# Fitting a minibinder to an N-acetyltransferase domain-containing protein

The site on this N-acetyltransferase domain-containing protein poses a mixed chemical problem. Much of it consists of alanines, prolines and other nonpolar residues, while glutamates and a glutamine line one edge. A binder must cover the nonpolar surface without leaving nearby polar groups buried and unpaired.

Target sequence: MNAPERVFRRARAADLPAIVAMLADDDLGAGREDASVPLNPRYVAAFEAIEQDSNQFLAVVEQDSQLVGCLQLSFIPGLSRLGLWRGQIESVRIASAFRGAGLGRAMFEWAIEQCRSQGCGLVQLTTDRARPDARRFYESLGFKASHDGMKLSL

Starting binder, a 68-residue minibinder: VSRRSGGHGADQERKIREIVRKYAEALVRGIEELREQAGDPEQFERIKKVLKEVLAVQMAAELEAVLQ

Computed backbone of the complex, before any changes:
């Protein structure tokens, strides 16, 4: 009984305050999120939309009954490439006290397997260009930086 | 028999009332805002359920901190 048990599961409404706190606890996230208490109702509406979409999977990981990480998966149907489905991994966070213990790799390996199980033939993500350590990590998982990501704020 | 000269119980009671008021207001304002976002009555009921669950968890955590 030496390794802590990690449980990956779908997020529940009660997890939202902890999830939002993790999203806000990041250099890039602090200006984009509202970590105030009580929870901003916009997160409630977003969670309901996610719950109702069978192609969305907001996931959490628990360790020793404590929520230590989260991520969101999108399963994207496609017509091109003979109906290729794509998985997209976003909003990956690890609680700061739990970094450096292989949890990041475990989370991405779990996420990739979820995409495979859903019939996705491709998994994609974007990463901040200012984070070269993250790029090397993704390449070690088999990702290729083969395309540019383009964003337009609306 | 209570003491009023800055007693621990009076401070605790004040904090509890503040917490309850904060979450009551959050519920009312959240329902108003979320009604505008819902596309139909069934979606609105699902959203309200999520809001109630979240606020209950947050309020319970704040009350526990005061009662310790």
């Amino acid at each position: 009984m030496n390794a802590p048990e990690r449980v990956f599961r779908r997020a529940r409404a009660a997890d939202l305050p902890a999830i939002v706190a993790m999203l806000a606890d990041d250099d890039l996230g602090a200006g984009r999120e509202d970590a105030s208490v009580p929870l901003n109702p916009r997160y409630v509406a977003a969670f309901e939309a996610i719950e109702q979409d069978s192609n969305q999977f907001l996931a959490v990981v628990e360790q020793d009954s404590q929520l230590v990480g989260c991520l969101q998966l999108s399963f994207i149907p496609g017509l091109s490439r003979l109906g290729l489905w794509r998985g997209q991994i976003e909003s990956v966070r690890i609680a700061s006290a739990f970094r450096g213990a292989g949890l990041g790799r475990a989370m991405f390996e779990w996420a990739i397997e979820q995409c495979r199980s859903q019939g996705c033939g491709l998994v994609q993500l974007t990463t901040d260009r200012a984070r070269p350590d993250a790029r090397r990590f993704y390449e070690s998982l088999g990702f290729k930086a083969s395309h540019d990501g383009m964003k337009l704020s609306l | 028999v209570s003491r009023r000269s800055g007693g621990h119980g009076a401070d605790q009671e004040r904090k509890i009332r503040e917490i309850v008021r904060k979450y009551a207001e959050a519920l009312v304002r959240g329902i108003e805002e979320l009604r505008e976002q819902a596309g139909d009555p069934e979606q609105f009921e699902r959203i309200k359920k999520v809001l109630k669950e979240v606020l209950a968890v947050q309020m319970a955590a704040e009350l526990e901190a005061v009662l310790q």

All structures and outcomes here are computed, with no assay behind them.

The binder presents two helices. The first lies against target Pro38 and Pro41, using residues such as Lys22, Tyr23, Ala26 and Leu34. The second runs from target Glu48, past Val44 and Phe47, to Ala13, Pro17 and the loop containing Leu39. Each trial mutates the running best and is compared with it.

## Trial 1: R3P and V50I

The variant carrying R3P and V50I is predicted to be a tighter binder than the starting design. Binder position 3 has no lasting contact with the target as either arginine or proline. On the second helix, Val50 rests against target Val44 and Phe47, and Ile50 keeps both while also reaching Ala13 and Glu48. Binder Arg46 stops packing against Glu48 but retains its salt bridge.

Isoleucine adds one carbon while keeping valine's branch near the backbone, which probably fills this space better, although the mutations are not tested separately. Both are carried forward.

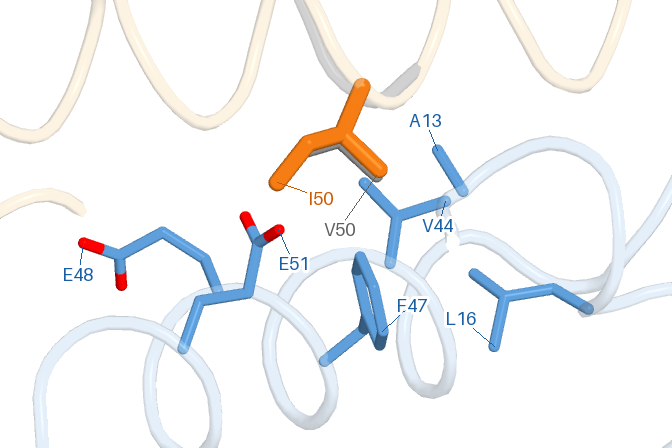
V50I near target Ala13, Val44, Phe47 and Glu48, with the old side chain in gray, the new one in orange and target residues in blue. The close-ups each come from a single predicted structure, whose polar contacts are dashed; some don't hold up in repeat predictions, and the text doesn't count them.

## Trial 2: I50L and L55V

With I50L and L55V, predicted recognition of the target is poorer. Leu50 keeps target Phe47 and Glu48 but lets go of Ala13 and Val44. Binder Leu55 only grazes target Pro38, and valine there has no steady contact. Binder Leu34 also loses target Val44, and Val54 loses Leu16.

Leucine and isoleucine have the same atoms but branch differently, so shape may matter at position 50, though L55V could share the blame. Neither is kept.

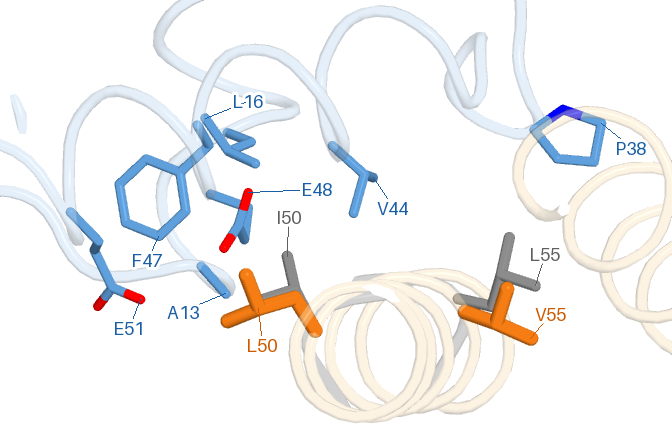
I50L and L55V with target Ala13, Pro38, Val44, Phe47 and Glu48.

## Trial 3: E53F

If the binder acquires E53F, the complex is expected to be less stable. Glu53, on the second helix, lies against target Ala13, and phenylalanine touches both Ala13 and Ala14. Elsewhere, binder Ile50 loses target Ala13, Leu34 loses Val44, and Gln43 no longer packs on Glu48. The ring seems to gain its local contact at the expense of the wider fit. Glu53 stays.

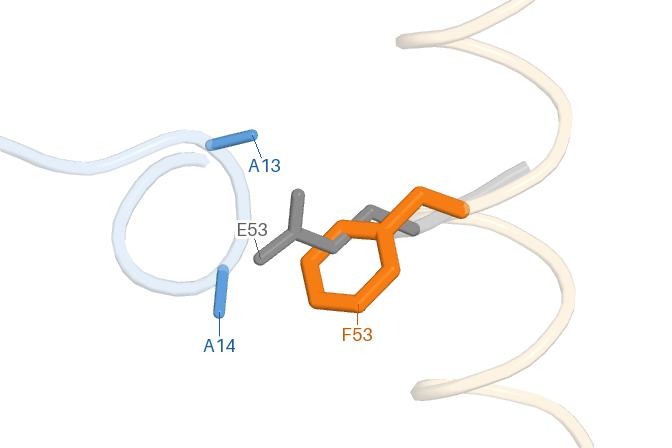
E53F beside target Ala13 and Ala14.

## Trial 4: G30Y

Predicted binding under G30Y is improved. Gly30, on the first helix, has no side chain and hardly reaches target Pro41, whereas tyrosine packs against it. Aromatic rings often sit well on proline rings, and glycine tends to destabilize helices, so both packing and helix stability may contribute. The gain comes even though binder Leu34 loses target Val44. Tyr30 joins the running best.

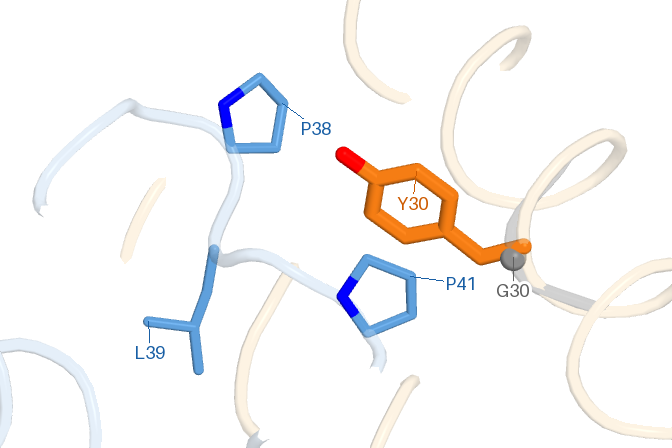
G30Y with target Pro38, Leu39 and Pro41.

## Trial 5: E53Y

The E53Y variant is predicted to bind less strongly than the running best. Like phenylalanine, tyrosine extends this position's contact from target Ala13 to Ala14. Binder Ile47 gains target Val44 and Ala45, and Arg46 regains packing on Glu48. However, Ile50 again loses target Ala13, Gln43 loses its packing on Glu48, and Val54 loses Leu16. Adding a hydroxyl does not rescue the ring, which suggests that both aromatics unsettle the second helix's fit. The mutation is dropped.

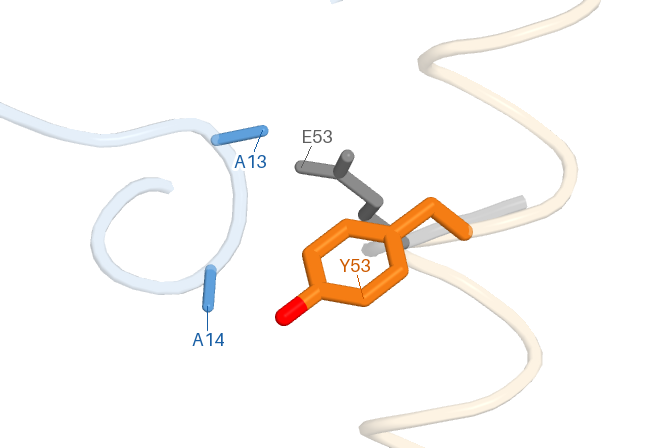
E53Y beside target Ala13 and Ala14.

## Trial 6: K22E and Q58V

Combining K22E and Q58V gives a much looser binder than the running best in the prediction. Binder Lys22 packs on target Pro38, while the shorter glutamate only brushes Val37 and Pro38. Gln58, on the second helix, lies against target Pro17, Pro38 and Leu39 and forms a hydrogen bond to the Leu39 backbone. Val58 touches Pro17 and Val37, but its side chain cannot make that bond.

Binder Tyr30 and Leu55 pick up target Pro38, while Val54 loses Ala13. The missing hydrogen bond is a plausible cause, but this pair cannot separate it from the change at position 22. Both mutations are discarded.

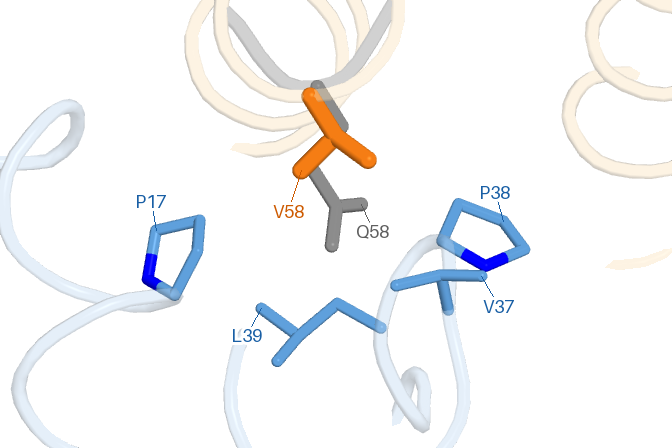
Q58V with target Pro17, Val37, Pro38 and Leu39.

## Trial 7: E53A and V54L

In the variant with E53A and V54L, modelled recognition is far poorer. Ala53 gives up the contact with target Ala13. Leu54 touches the same target residues as valine: Ala13, Leu16, Pro17 and Leu39. Binder Ile47 gains target Val44 and Ala45, but Ile50 loses Ala13, and Gln43 loses both its packing and its hydrogen bond with Glu48.

The larger leucine may push the helix out of place. Yet every replacement of Glu53, large or small, has disturbed Ile50 and Gln43, so losing the glutamate may matter too. Neither mutation is retained.

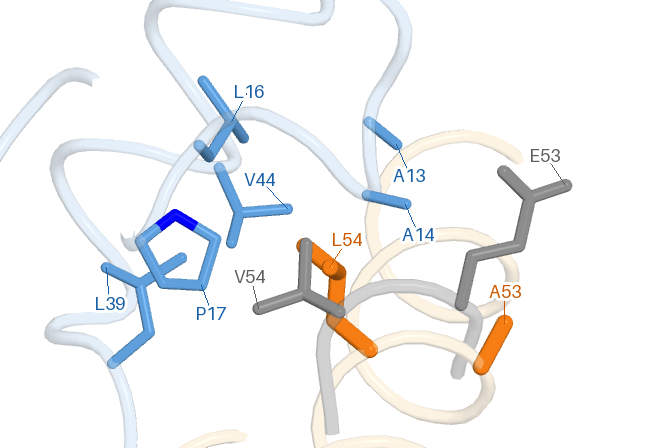
V54L and E53A with target Ala13, Leu16, Pro17 and Leu39.

## Trial 8: Q43I and I50V

With Q43I and I50V in place, the complex is expected to be much less stable. Binder Gln43 packs against target Glu48 and hydrogen-bonds to it, whereas isoleucine makes only a glancing contact and offers the carboxylate no partner. Val50 retreats to target Val44 and Phe47, giving up Ala13 and Glu48.

Added packing of binder Arg46 on target Glu48 and of Ile47 on Ala45 does not compensate. Both mutations probably cost something, in unknown shares, and the running best is unchanged.

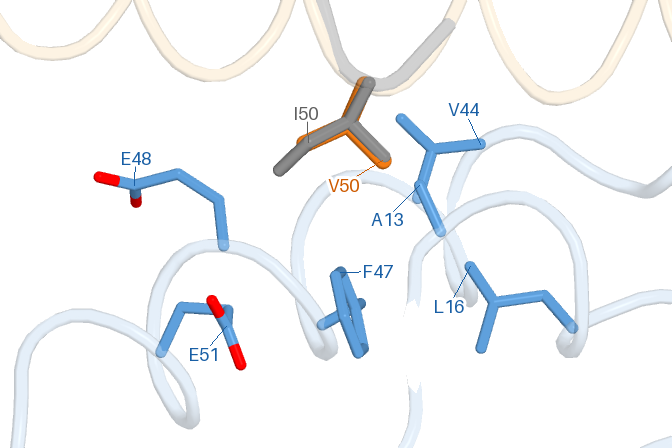
I50V with target Ala13, Val44, Phe47 and Glu48.

## Trial 9: Q58F

Computed binding under Q58F is severely impaired. Phenylalanine still reaches target Pro17 and Leu39 and exchanges Pro38 for Val37, but the hydrogen bond to the Leu39 backbone disappears. Binder Lys22 loses target Pro38, and Val54 loses Ala13. In return, Leu34 gains target Val44, Leu55 gains Pro38, and Val57 gains Pro17.

This time the change at position 58 stands alone. Together with the valine result, it suggests that nonpolar packing is a poor substitute for an amide that pairs with the target's backbone. Gln58 stays.

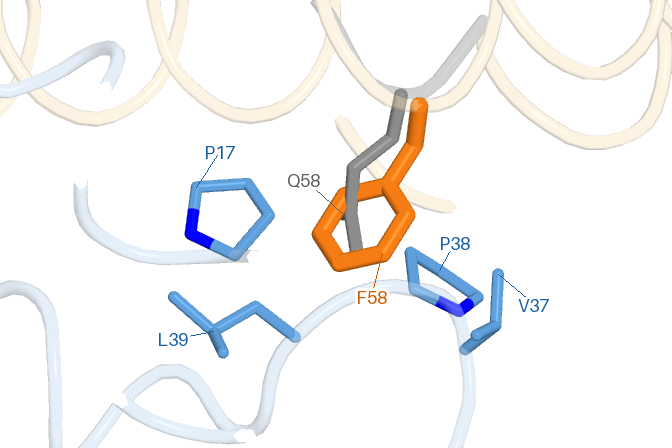
Q58F with target Pro17, Val37, Pro38 and Leu39.

## Trial 10: I47Q

The I47Q variant is predicted to bind more strongly than the running best. Ile47, on the second helix, packs on target Glu48. Glutamine keeps that contact and adds Ala45, while binder Tyr30 extends to target Pro38. No new hydrogen bond appears. A flexible side chain with a polar tip may simply suit the neighborhood of a carboxylate better than a branched hydrocarbon does. Gln47 is carried forward.

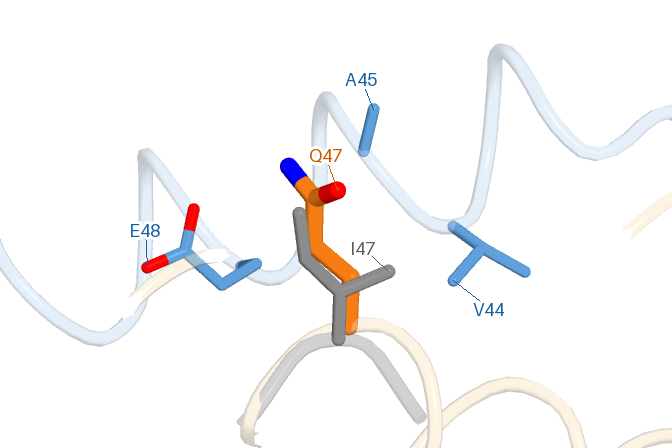
I47Q with target Val44, Ala45 and Glu48.

## Trial 11: K49R

K49R yields a binder predicted to be about as tight as the running best. Although position 49 is on the second helix, neither lysine nor arginine makes steady contact with the target, and the charge is unchanged. Lys49 remains.

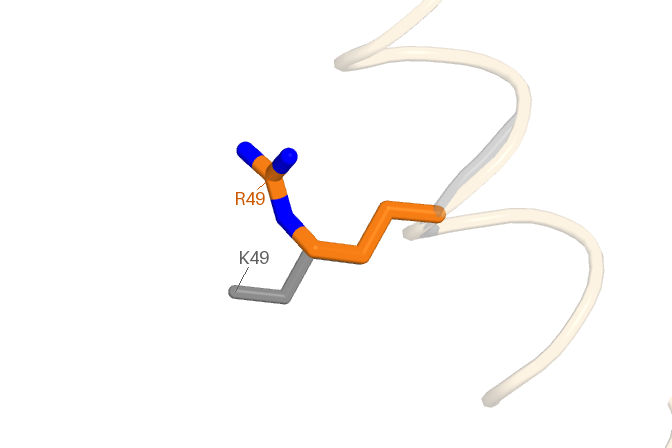
K49R, with no target residue close enough to draw.

## Trial 12: S5A

In the S5A variant, predicted recognition is intact. Alanine generally favors a helix more than serine does, but neither engages the target from this early position in the first helix. The mutation is not adopted.

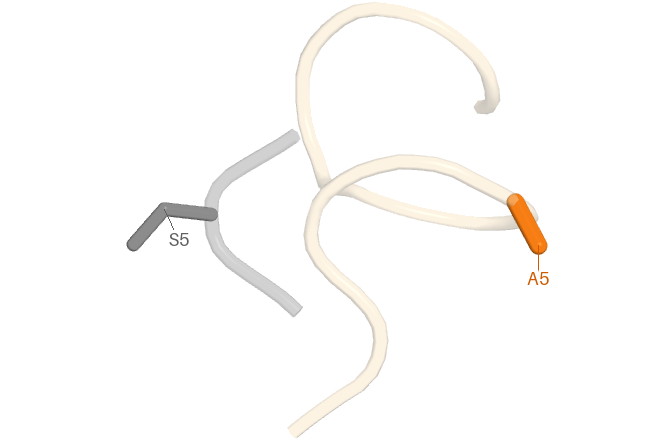
S5A, with the old binder laid onto the new pose and no target residue near enough to show.

## Trial 13: V1S and Q37K

Given V1S and Q37K, the complex is expected to be about as stable as before. Binder position 1 is in the terminal loop and position 37 is on the first helix. Neither holds a contact with the target before or after, and neither mutation is kept.

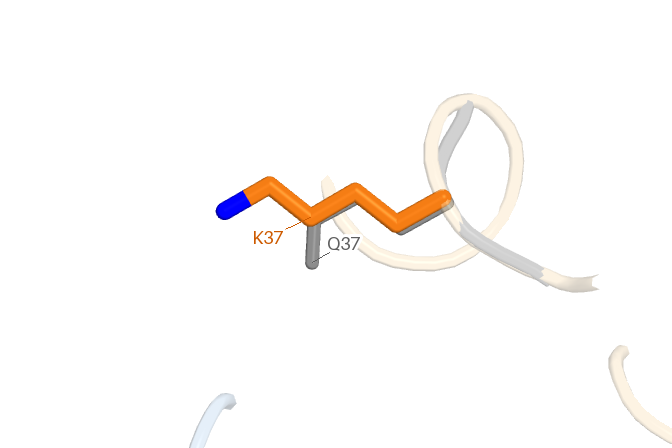
Q37K, with no target residue within drawing range.

## Trial 14: E36R

Modelled binding under E36R is preserved. This reverses a charge on the first helix, but neither side chain has a lasting target contact, which probably explains why the reversal matters so little. Glu36 stays.

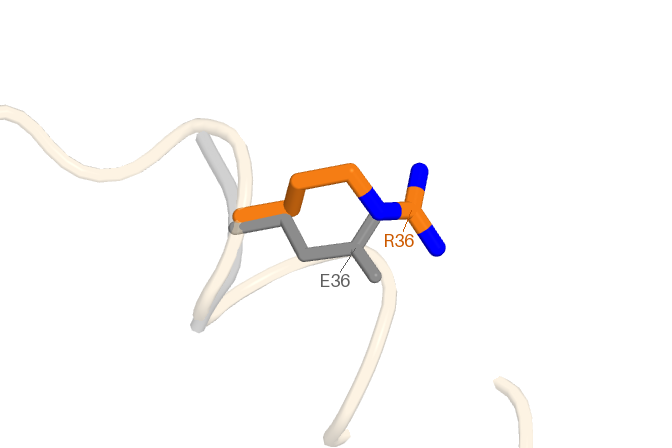
E36R, with no target residue close enough to include.

## Trial 15: A26T and R46H

The variant with A26T and R46H is predicted to bind less strongly than the running best. Thr26 packs on target Pro38 as alanine does, but binder Lys22 and Tyr30 lose that proline. Arg46, on the second helix, forms a salt bridge with target Glu48 and rests against Gln52. Histidine hydrogen-bonds to both and packs on Glu48, but the salt bridge is gone, as is binder Gln43's packing on Glu48.

A mostly neutral histidine may be a weaker partner for the glutamate, or threonine may crowd its neighbors. The trial cannot distinguish these, and both mutations are dropped.

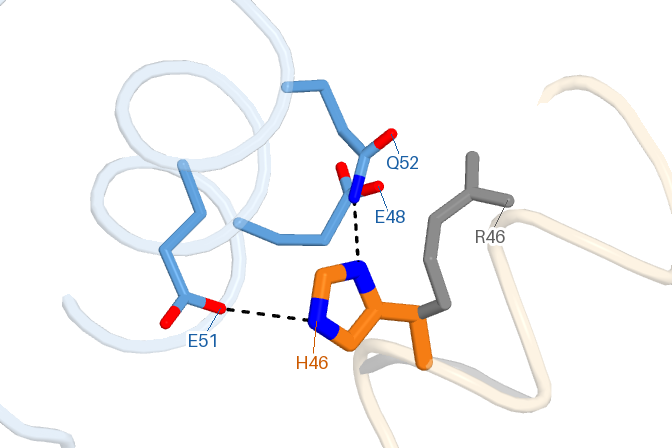
R46H with target Glu48, Glu51 and Gln52.

## Trial 16: R4Y

R4Y leaves the binder about as tight as the running best in the prediction. Near the start of the first helix, neither arginine nor tyrosine finds a steady partner on the target. Arg4 is retained.

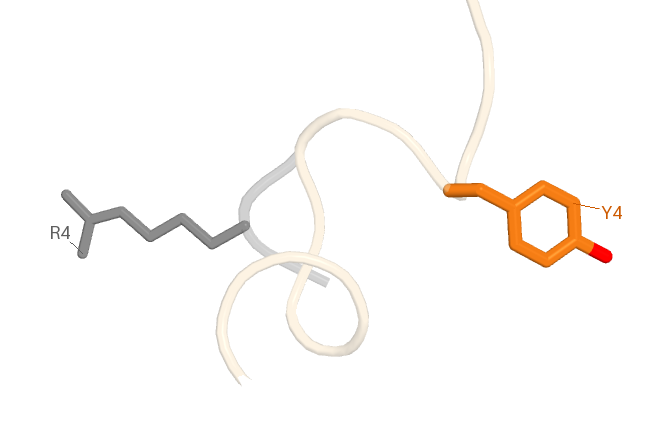
R4Y, with the old binder overlaid on the new pose and no target residue near enough to draw.

## Trial 17: Q37K

With Q37K alone, computed recognition is essentially unchanged. As when it accompanies V1S, the added positive charge makes no steady contact with the target. Binder Gln37 stays.

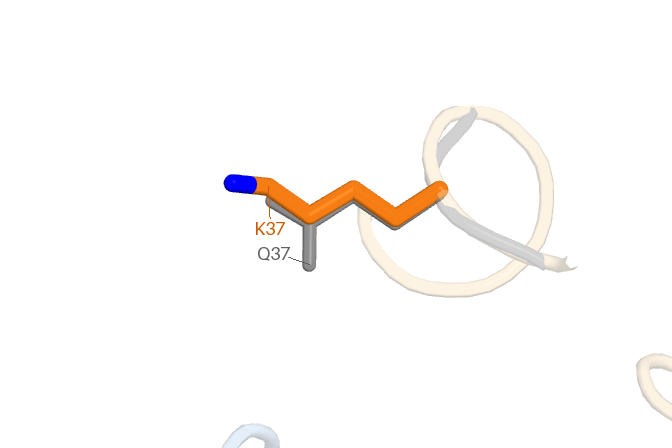
Q37K, with no target residue close enough to show.

## Trial 18: R46E

If the binder takes on R46E, the complex is expected to be less stable. Glu46 packs on target Glu48, but it loses the salt bridge and the Gln52 contact and puts a negative charge near target Glu51. Binder Gln47 gains a hydrogen bond to Glu48, while Gln43 loses its packing there. Along with the histidine variant, this suggests that the acidic edge prefers a positive partner. Arg46 stays.

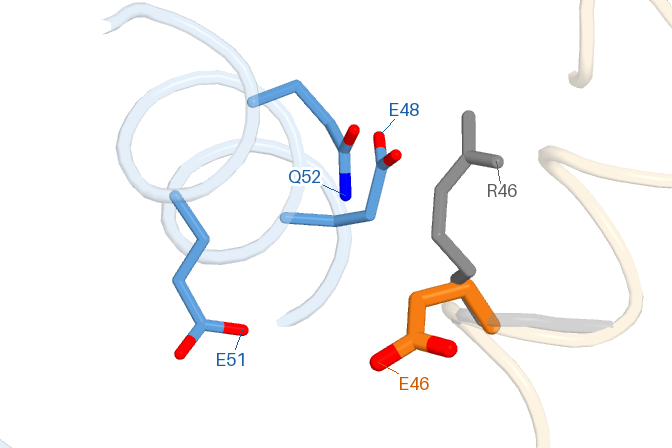
R46E with target Glu48, Glu51 and Gln52.

## The final design

The best design overall carries R3P, V50I, G30Y and I47Q. It is predicted to bind far better than the starting design, with a confidently modelled interface.

Final sequence: VSPRSGGHGADQERKIREIVRKYAEALVRYIEELREQAGDPEQFERQKKILKEVLAVQMAAELEAVLQ

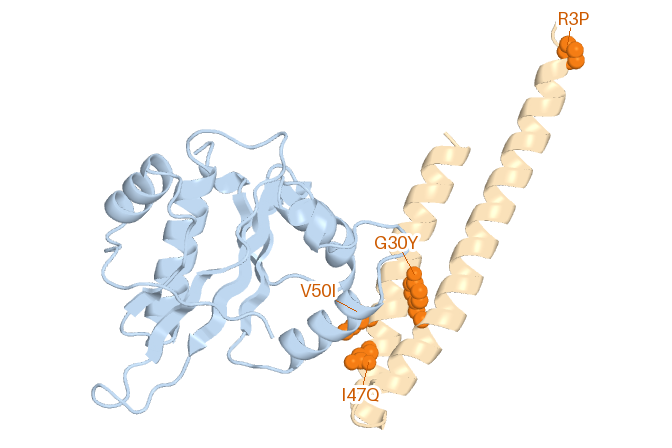
The whole final complex, with the target in pale blue, the binder in pale orange and the side chains that differ from the start as orange spheres.

## What this target wants from a binder

In the nonpolar center, the predictions favor close-fitting branched side chains. Binder Ile50 spans target Ala13, Val44, Phe47 and Glu48, while Val54 sits among Ala13, Leu16, Pro17 and Leu39. The alternatives at both positions fare worse, though always alongside another mutation. Binder Leu51 and Val57 extend this surface to target Val44 and Ala14, respectively.

Over target Pro38 and Pro41, the predictions favor tyrosine over glycine at binder position 30, with Lys22, Tyr23, Ala26 and Leu34 completing the cover. They also favor polar side chains at both ends of the second helix's contact surface. Gln58 bonds to the target's Leu39 backbone, while Gln43, Gln47 and a positively charged Arg46 surround target Glu48.

The changes to avoid, according to these predictions, are a nonpolar residue at binder position 58, an acid at 46 and an aromatic ring in place of Glu53, even where they add new contacts. The mutations tried on their own away from the interface make little predicted difference.